The target was the ParB/Sulfiredoxin domain-containing protein from Fluviispira.

Target sequence: MNISLELIEIEEIIPHEDTDSLAIDILLSKIKSDGYWSNPIAIDKNTRIIMDGHHRVEVARKMGIRRIPCYLLSYEDNYISVVNWKTNDIFEVKKILETAITGNKLPVKTTRHIITIPLYYVKIDLNILSK

Starting minibinder sequence: GKRKLSIEEYEDLVIYRYNKGDTIDEAIDILAEKLGVDEETAKKIKKAVKRIIDFFLDDGDIDDIEEILRLLVRYIVKEEMSQ

Predicted structure:
Amino acid sequence: MNISLELIEIEEIIPHEDTDSLAIDILLSKIKSDGYWSNPIAIDKNTRIIMDGHHRVEVARKMGIRRIPCYLLSYEDNYISVVNWKTNDIFEVKKILETAITGNKLPVKTTRHIITIPLYYVKIDLNILSK
Amino acid sequence: GKRKLSIEEYEDLVIYRYNKGDTIDEAIDILAEKLGVDEETAKKIKKAVKRIIDFFLDDGDIDDIEEILRLLVRYIVKEEMSQ
């Protein structure tokens, strides 16, 4: 199993959930104060759909960040499963694909991606990400 | 006279109350009193604070309640001062 960590152009990254504007503002304040990015997002390598990190992507947009550190994962792998946050029922990946294609985003905190392999933090200076 | 608190002093007040055993609601009520906001605004603030704390504790981007509270108080105070 090979998991890559790469800088991905923000325009390639596809959201499937709405975000909470206050959570974005709070996270923005923290990242500015830190001066580094230490929590790479998780995306599907085939589609660029966000698995984890919707709010961090919106923070990056507000900060003018051009490339985002991403773990490239795959829905086809058995270390990823998706459940509904409220019910813990299995959430079908094809429904995620449909919402990303149509642009009809799911409400905030609808899907929970369970990733059973460790994804370690990497600190990346914000100046590097803005180039 | 009255001495206006700095943003940092508001943050320290809320963290102090929380660390002494106040609930988040109780600590925010003290903040709301010091800021002079009405009861309806205080209820909205408490609801938003609890929502954001729950959000970050689930998400993990910020996993320290004191850090989340401090960032939230800073945001709230700045918002109220800018009116």
């Amino acid at each position: 199993m090979n998991i890559s960590l790469e800088l991905i152009e923000i325009e390639e990254i596809i959201p499937h959930e709405d975000t909470d504007s206050l959570a974005i503002d709070i996270l923005l304040s923290k990242i500015k104060s830190d001066g580094y990015w230490s929590n790479p997002i998780a995306i599907d390598k085939n589609t660029r759909i966000i698995m984890d990190g919707h709010h961090r992507v919106e923070v990056a947009r507000k900060m003018g960040i051009r490339r985002i550190p991403c773990y490239l994962l795959s829905y086809e792998d058995n270390y990823i499963s998706v459940v509904n946050w409220k019910t813990n029922d299995i959430f079908e990946v094809k429904k995620i694909l449909e919402t990303a294609i149509t642009g009809n985003k799911l409400p905030v905190k609808t899907t929970r991606h369970i990733i059973t392999i460790p994804l370690y933090y990497v600190k990346i200076d914000l100046n590097i990400l803005s180039k | 006279g009255k001495r206006k608190l700095s943003i940092e002093e508001y943050e320290d007040l809320v963290i102090y109350r929380y660390n002494k055993g106040d609930t988040i609601d109780e600590a925010i009520d003290i903040l709301a009193e010091k800021l002079g906001v009405d009861e309806e605004t205080a209820k909205k603030i408490k609801k938003a604070v609890k929502r954001i704390i729950d959000f970050f504790l689930d998400d993990g981007d910020i996993d320290d309640i004191e850090e989340i509270l401090r960032l939230l108080v800073r945001y709230i105070v700045k918002e109220e001062m800018s009116q």

All structures and outcomes here were computed by a structure prediction model, not measured, and real binding may differ.

## Design 1

The binder received Glu67Arg and Tyr75Lys, both in helix 4. Glu67 had formed a salt bridge with the target's Lys30, while Tyr75 lay against its Leu22, Asp25 and Ile26, hydrogen bonding to Asp25. Predicted binding was essentially unchanged, and the starting design remained the reference. Both new residues paired with target aspartates, Arg67 with Asp34 and Lys75 with Asp25, but repulsion from Lys30 and the lost Ile26 contact may have offset this.

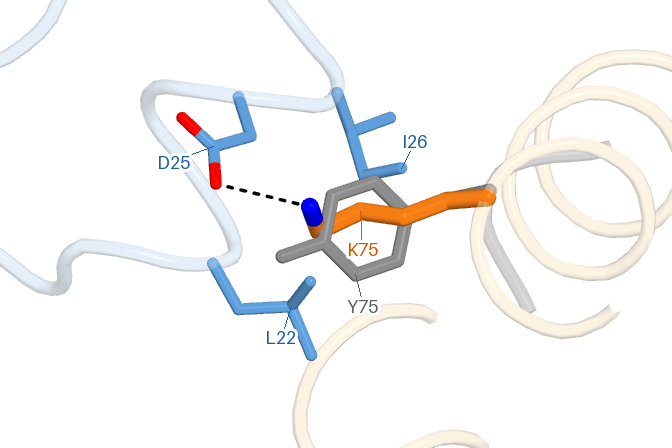
Tyr75Lys beside target Leu22, Asp25 and Ile26, with the old side chain gray, the new one orange and target residues blue, as in all close-ups. Dashes in these pictures mark polar contacts in a single prediction; the text counts only contacts that most of the models share.

## Design 2

Phe55Leu, in helix 3, came with Tyr75His. Phe55 had touched the target's Ala23, His55 and Lys109, and Tyr75 its Leu22, Asp25 and Ile26. The pair was predicted to boost binding, and both were carried into a new reference. Leu55 traded target Ala23 for Asp20, His75 kept the same neighbors without the hydrogen bond, and the binder's Gly60 backbone gained a hydrogen bond to target Asn39. Smaller side chains may have let the binder settle better.

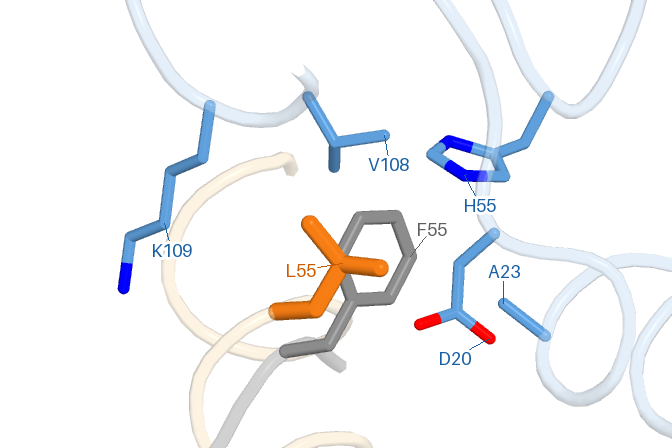
Phe55Leu among target Asp20, Ala23, His55, Val108 and Lys109.

## Design 3

Asp58Pro and His75Phe replaced a helix 3 residue that touched target Trp85 and formed a salt bridge with Lys109, and the ring resting on target Leu22, Asp25 and Ile26. The predicted effect was negative. Phe75 kept those neighbors, but Pro58 only grazed Trp85. Three nearby binder backbone groups now hydrogen bonded to Lys109, while the Gly60 bond disappeared, suggesting that proline had reshaped the end of the helix.

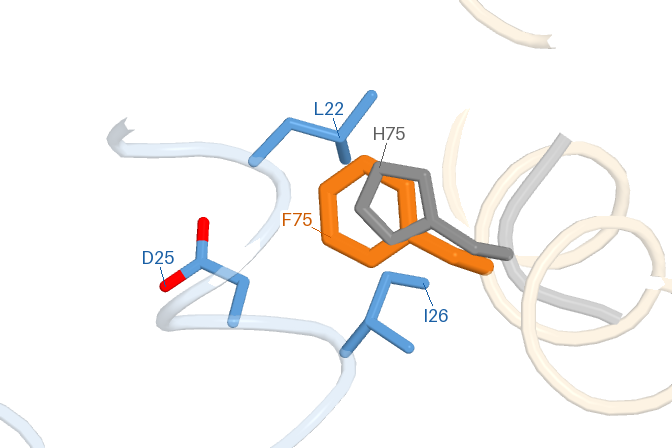
His75Phe against target Leu22, Asp25 and Ile26.

## Design 4

Asp58Ile and Glu67Thr changed the binder's salt bridge partners for target Lys109 and Lys30. A predicted loss followed. Ile58 lay against target Trp85 and Arg112, and Thr67 still touched Lys30, but neutral side chains could not pair with the lysines, which was a likely cost.

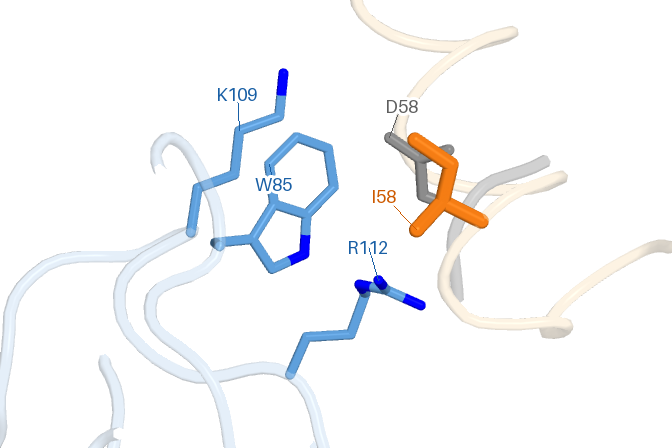
Asp58Ile near target Trp85, Lys109 and Arg112.

## Design 5

This design combined Asp58Glu, Asp61Glu and Glu67Arg. The original acids had paired with the target's Lys109, Arg56 and Lys30, respectively, and Asp61, in the loop between helices 3 and 4, also touched target Leu27. Together the substitutions were predicted to diminish binding. Both glutamates kept their salt bridges, and Arg67 again paired with target Asp34 beside the like-charged Lys30. The longer acids may have displaced the loop, since Gly60 lost its hydrogen bond.

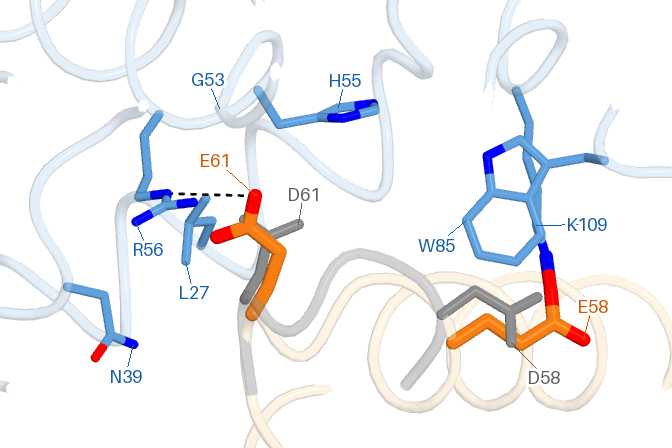
Asp61Glu and Asp58Glu with target residues including Leu27, Arg56, Trp85 and Lys109.

## Design 6

Leu55Trp altered the contact with target Asp20, His55 and Lys109, and Leu72Gln the helix 4 contact with target Ile26. The predicted loss was large. The model could not place the binder reliably, so new contacts were unknown. Tryptophan may have been too bulky, or glutamine too polar for a hydrophobic partner.

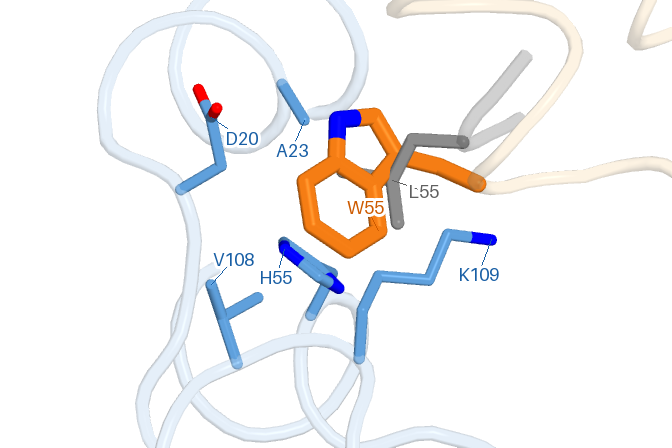
Leu55Trp with target Asp20, Ala23, His55, Val108 and Lys109.

## Design 7

Arg51Lys and Asp58Glu, both in helix 3, kept the charges of residues paired with target Asp20 and Lys109. The predicted effect was strongly negative. Lys51 still reached Asp20, whereas Glu58 touched only target Trp85. Side chain shape and reach apparently mattered as well as charge.

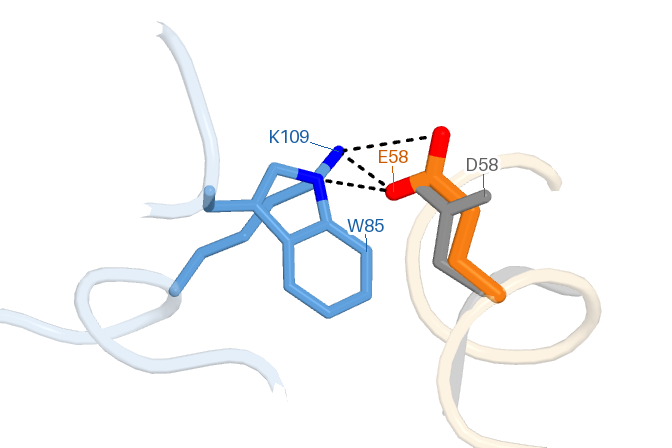
Asp58Glu beside target Trp85 and Lys109.

## Design 8

Asp58Glu was next paired with Asp61Asn, at the binder's salt bridges to target Lys109 and Arg56. This was predicted to diminish binding sharply. Glu58 held its bridge this time, but Asn61 offered Arg56 a neutral hydrogen bond, and binder Ile62 left target Leu27. Losing the loop's charge pair may have contributed, although Glu58 was never tested alone.

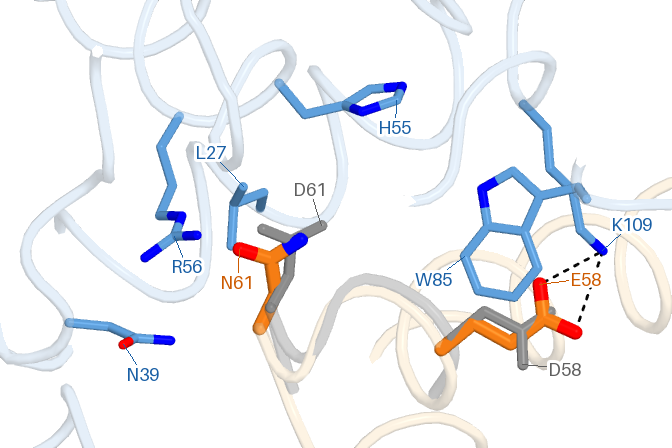
Asp61Asn and Asp58Glu with target residues including Leu27, Arg56, Trp85 and Lys109.

## Design 9

Asp54Gln changed a helix 3 residue that only brushed target Lys109, and Ile62Thr a loop residue resting on target Leu27 and Lys30. The result was a predicted loss. Gln54 stayed peripheral, Thr62 no longer reached Leu27, and binder Glu67 lost its salt bridge. The smaller, more polar threonine probably covered this patch less well.

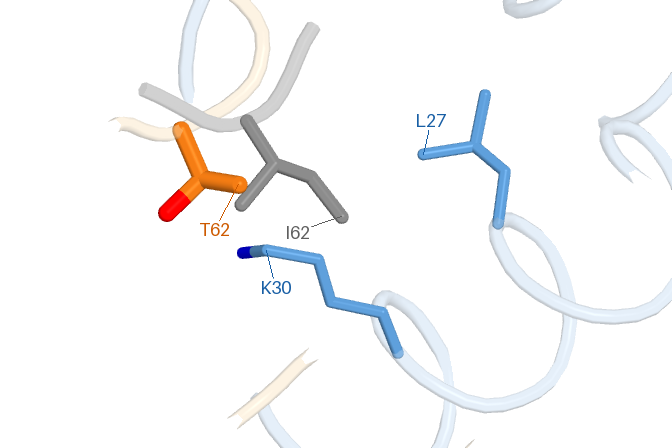
Ile62Thr next to target Leu27 and Lys30.

## Design 10

Asp58Val and Ile62Trp replaced the binder's contacts with target Trp85 and Lys109, and with target Leu27 and Lys30. A large loss was predicted. Val58 exchanged Lys109 for target Arg112, giving up the salt bridge. Trp62 additionally reached target Ile26, but binder Asp61 slipped off Leu27, perhaps because the ring crowded the loop.

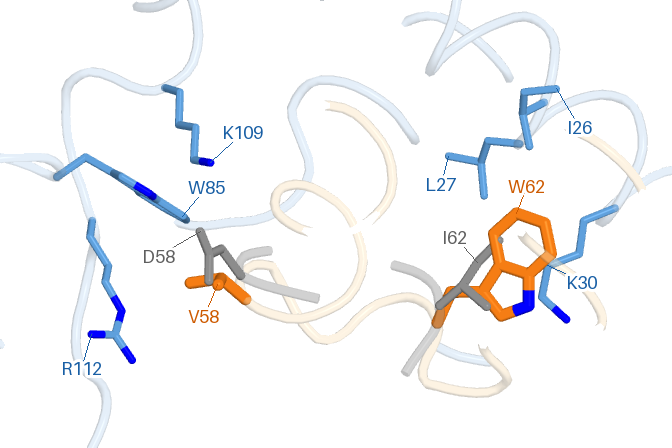
Ile62Trp and Asp58Val with target Ile26, Leu27, Lys30, Trp85, Lys109 and Arg112.

## Design 11

Asp59Glu came with Leu72Pro. Asp59, at the end of helix 3, had been in faint contact with the target's Asp52, His55, Arg56 and Trp85, while Leu72 touched its Ile26. The predicted effect was strongly negative, with no dependable binding arrangement. Proline may have disrupted helix 4, and a longer acid may have been repelled by target Asp52.

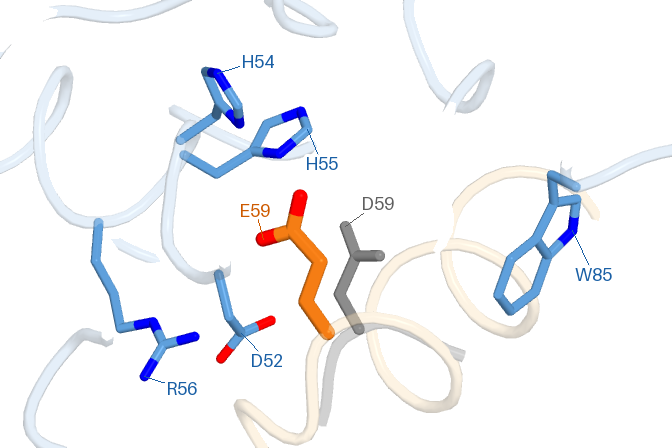
Asp59Glu near target Asp52, His54, His55, Arg56 and Trp85.

## Design 12

Ile52Glu changed the helix 3 residue covering target Leu22 and Ala23, and Glu67Tyr the partner of target Lys30. These were predicted to diminish binding greatly, and the binder's position became uncertain. Placing a charge against two nonpolar side chains was a plausible cause, possibly compounded by removing the Lys30 salt bridge.

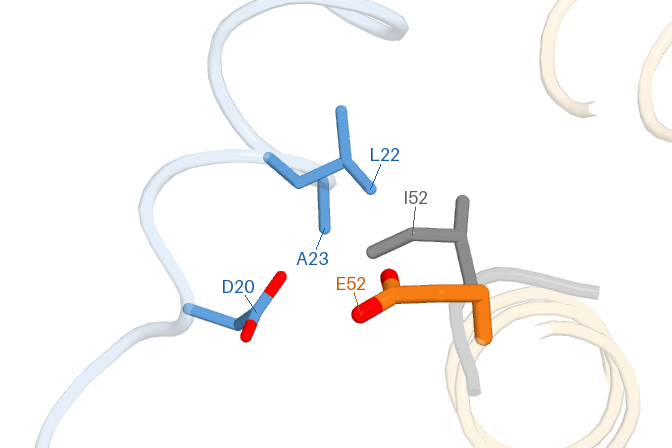
Ile52Glu beside target Asp20, Leu22 and Ala23.

## Design 13

Ala48Asp, Ile52Val and Asp59Arg all fell in helix 3. Ala48 had scarcely reached target Leu22, Ile52 covered target Leu22 and Ala23, and Asp59 sat loosely near target Asp52, His55, Arg56 and Trp85. A predicted gain made this the reference, with all three carried forward.

Asp48 now rested on Leu22, and Val52 kept the isoleucine's partners. Arg59 formed a salt bridge with target Glu17, lay against Trp85 and Lys109, and hydrogen bonded to the target's Thr111 backbone. A long, positive side chain seemed to suit this spot, though its contribution was not isolated.

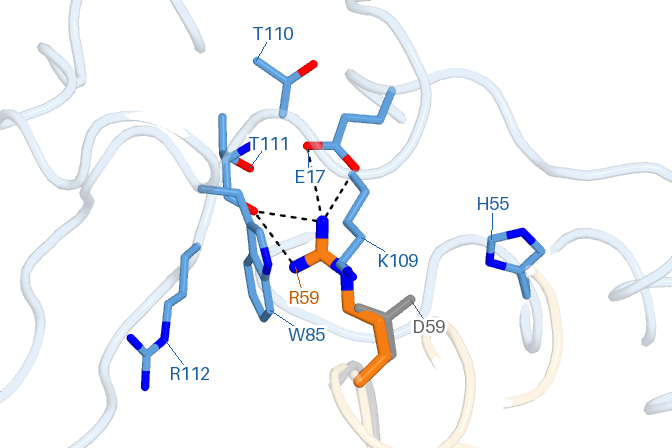
Asp59Arg among target residues including Glu17, Trp85, Lys109 and Thr111.

## Design 14

The substitutions were Phe56Tyr, Gly60Tyr and His75Leu. Phe56, in helix 3, had covered target Ala23, Ile26 and Leu27, Gly60 bonded to target Asn39, and His75 touched target Leu22, Asp25 and Ile26. The predicted loss was large. Tyr56 hydrogen bonded to the Ala23 backbone but left Leu27, Leu75 left Leu22, and Tyr60 found no stable partner. Binder Arg59 also lost its salt bridge and hydrogen bond, suggesting that the turn needed glycine's flexibility.

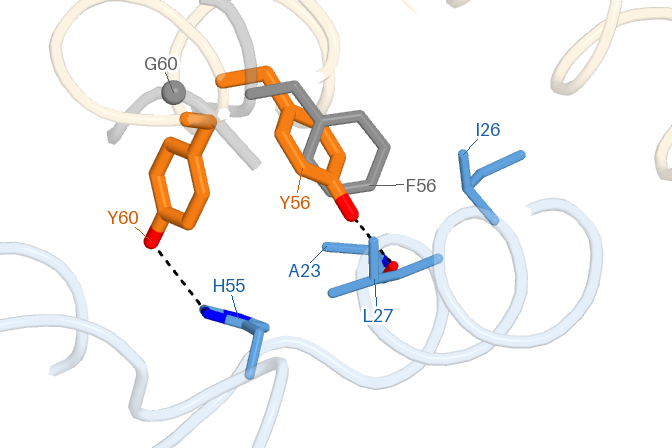
Phe56Tyr and Gly60Tyr with target Ala23, Ile26, Leu27 and His55.

## Design 15

Ile62Glu, at the contact with target Leu27 and Lys30, accompanied His75Leu, at the contact with target Leu22, Asp25 and Ile26. Their predicted effect was strongly negative. Glu62 made no lasting contact, Leu75 kept only Ile26, and binder Arg59 lost target Glu17. A new salt bridge from binder Asp64 to Lys30 apparently could not make up for the reduced hydrophobic packing.

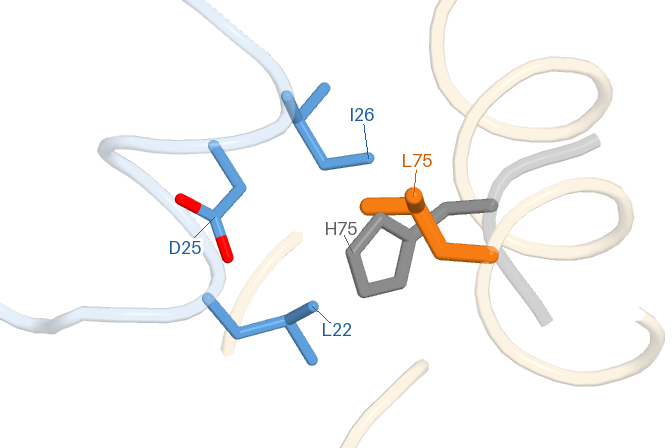
His75Leu against target Leu22, Asp25 and Ile26.

## Design 16

Lys34Arg in helix 2 and Val49Ala in helix 3 changed binder residues without consistent target contacts, while Phe56Leu changed the one covering target Ala23, Ile26 and Leu27. The predicted effect was neutral, so the reference was retained. Arg34 and Ala49 stayed out of the interface. Leu56 kept Ala23 and Ile26, suggesting that its reach to Leu27 was dispensable.

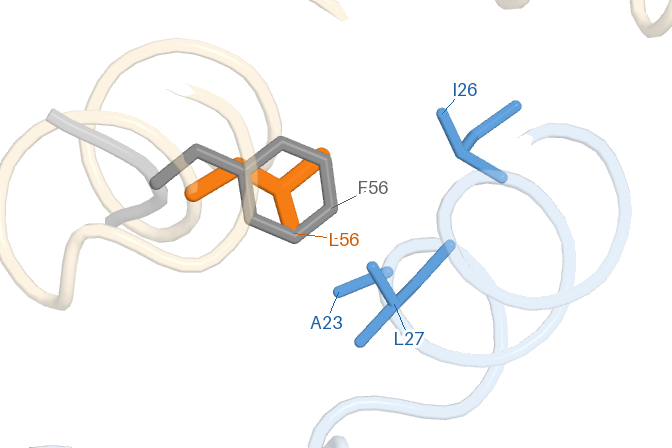
Phe56Leu beside target Ala23, Ile26 and Leu27.

## Design 17

Glu11Gln, at a helix 1 position off the interface, joined two reversions, Leu55Phe and Arg59Asp. Leu55 had touched the target's Asp20, His55, Val108 and Lys109, and Arg59 its Glu17, Trp85, Lys109 and Thr111. The combination was predicted to diminish binding. Gln11 made no contact, Phe55 touched only target Ala23 and His55, and Asp59 sat near the like-charged target Asp52. With the Gly60 hydrogen bond also gone, this suggested that Leu55, Arg59 or both had contributed to the earlier gains.

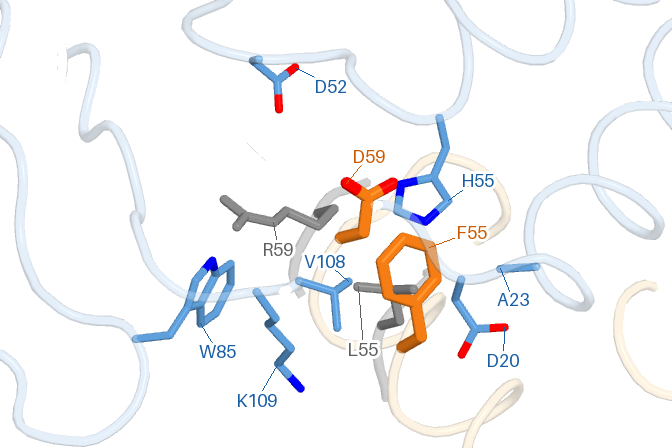
Arg59Asp and Leu55Phe with target residues including Asp20, Ala23, Asp52, His55 and Lys109.

## The best design and the target's preferences

Design 13 was the best overall, with a confidently modelled interface and a large predicted gain over the start. It carried Ala48Asp, Ile52Val, Phe55Leu, Asp59Arg and Tyr75His.

Final sequence: GKRKLSIEEYEDLVIYRYNKGDTIDEAIDILAEKLGVDEETAKKIKKDVKRVIDLFLDRGDIDDIEEILRLLVRHIVKEEMSQ

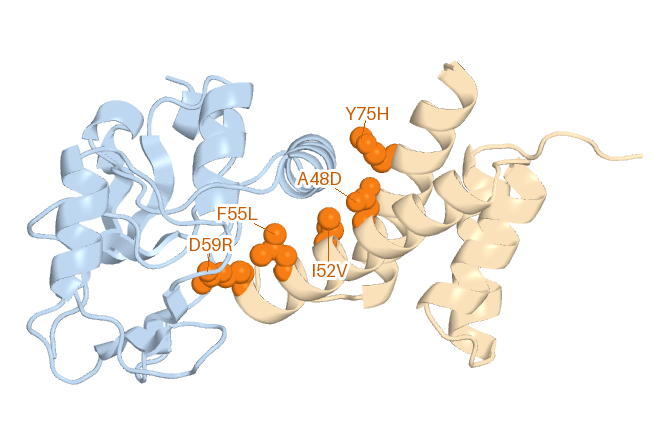
The final complex, with the target pale blue, the binder pale orange and side chains that differ from the start as orange spheres.

The predictions favored hydrophobic cover for the target's Leu22, Ala23, Ile26 and Leu27. On the binder, this meant valine or isoleucine at 52, phenylalanine or leucine at 56, isoleucine at 62, and leucines at 71 and 72. Leucine was preferred at 55, between target His55 and Lys109, and histidine at 75, beside target Asp25.

Around this patch, they favored matched charges: binder Arg51 with target Asp20, Asp58 with Lys109, Arg59 with Glu17, Asp61 with Arg56 and, less strictly, Glu67 with Lys30. Glycine at binder position 60 suited the turn by target Asn39.

Because substitutions always came in groups, individual preferences remained inferences. The predictions argued against replacing Asp58 or Asp61, even with glutamate, and against an acid at 59. They also disfavored polar or charged residues at 52, 62 and 72, leucine at 75, proline in the contacting helices, and large aromatic rings at 55, 60 and 62.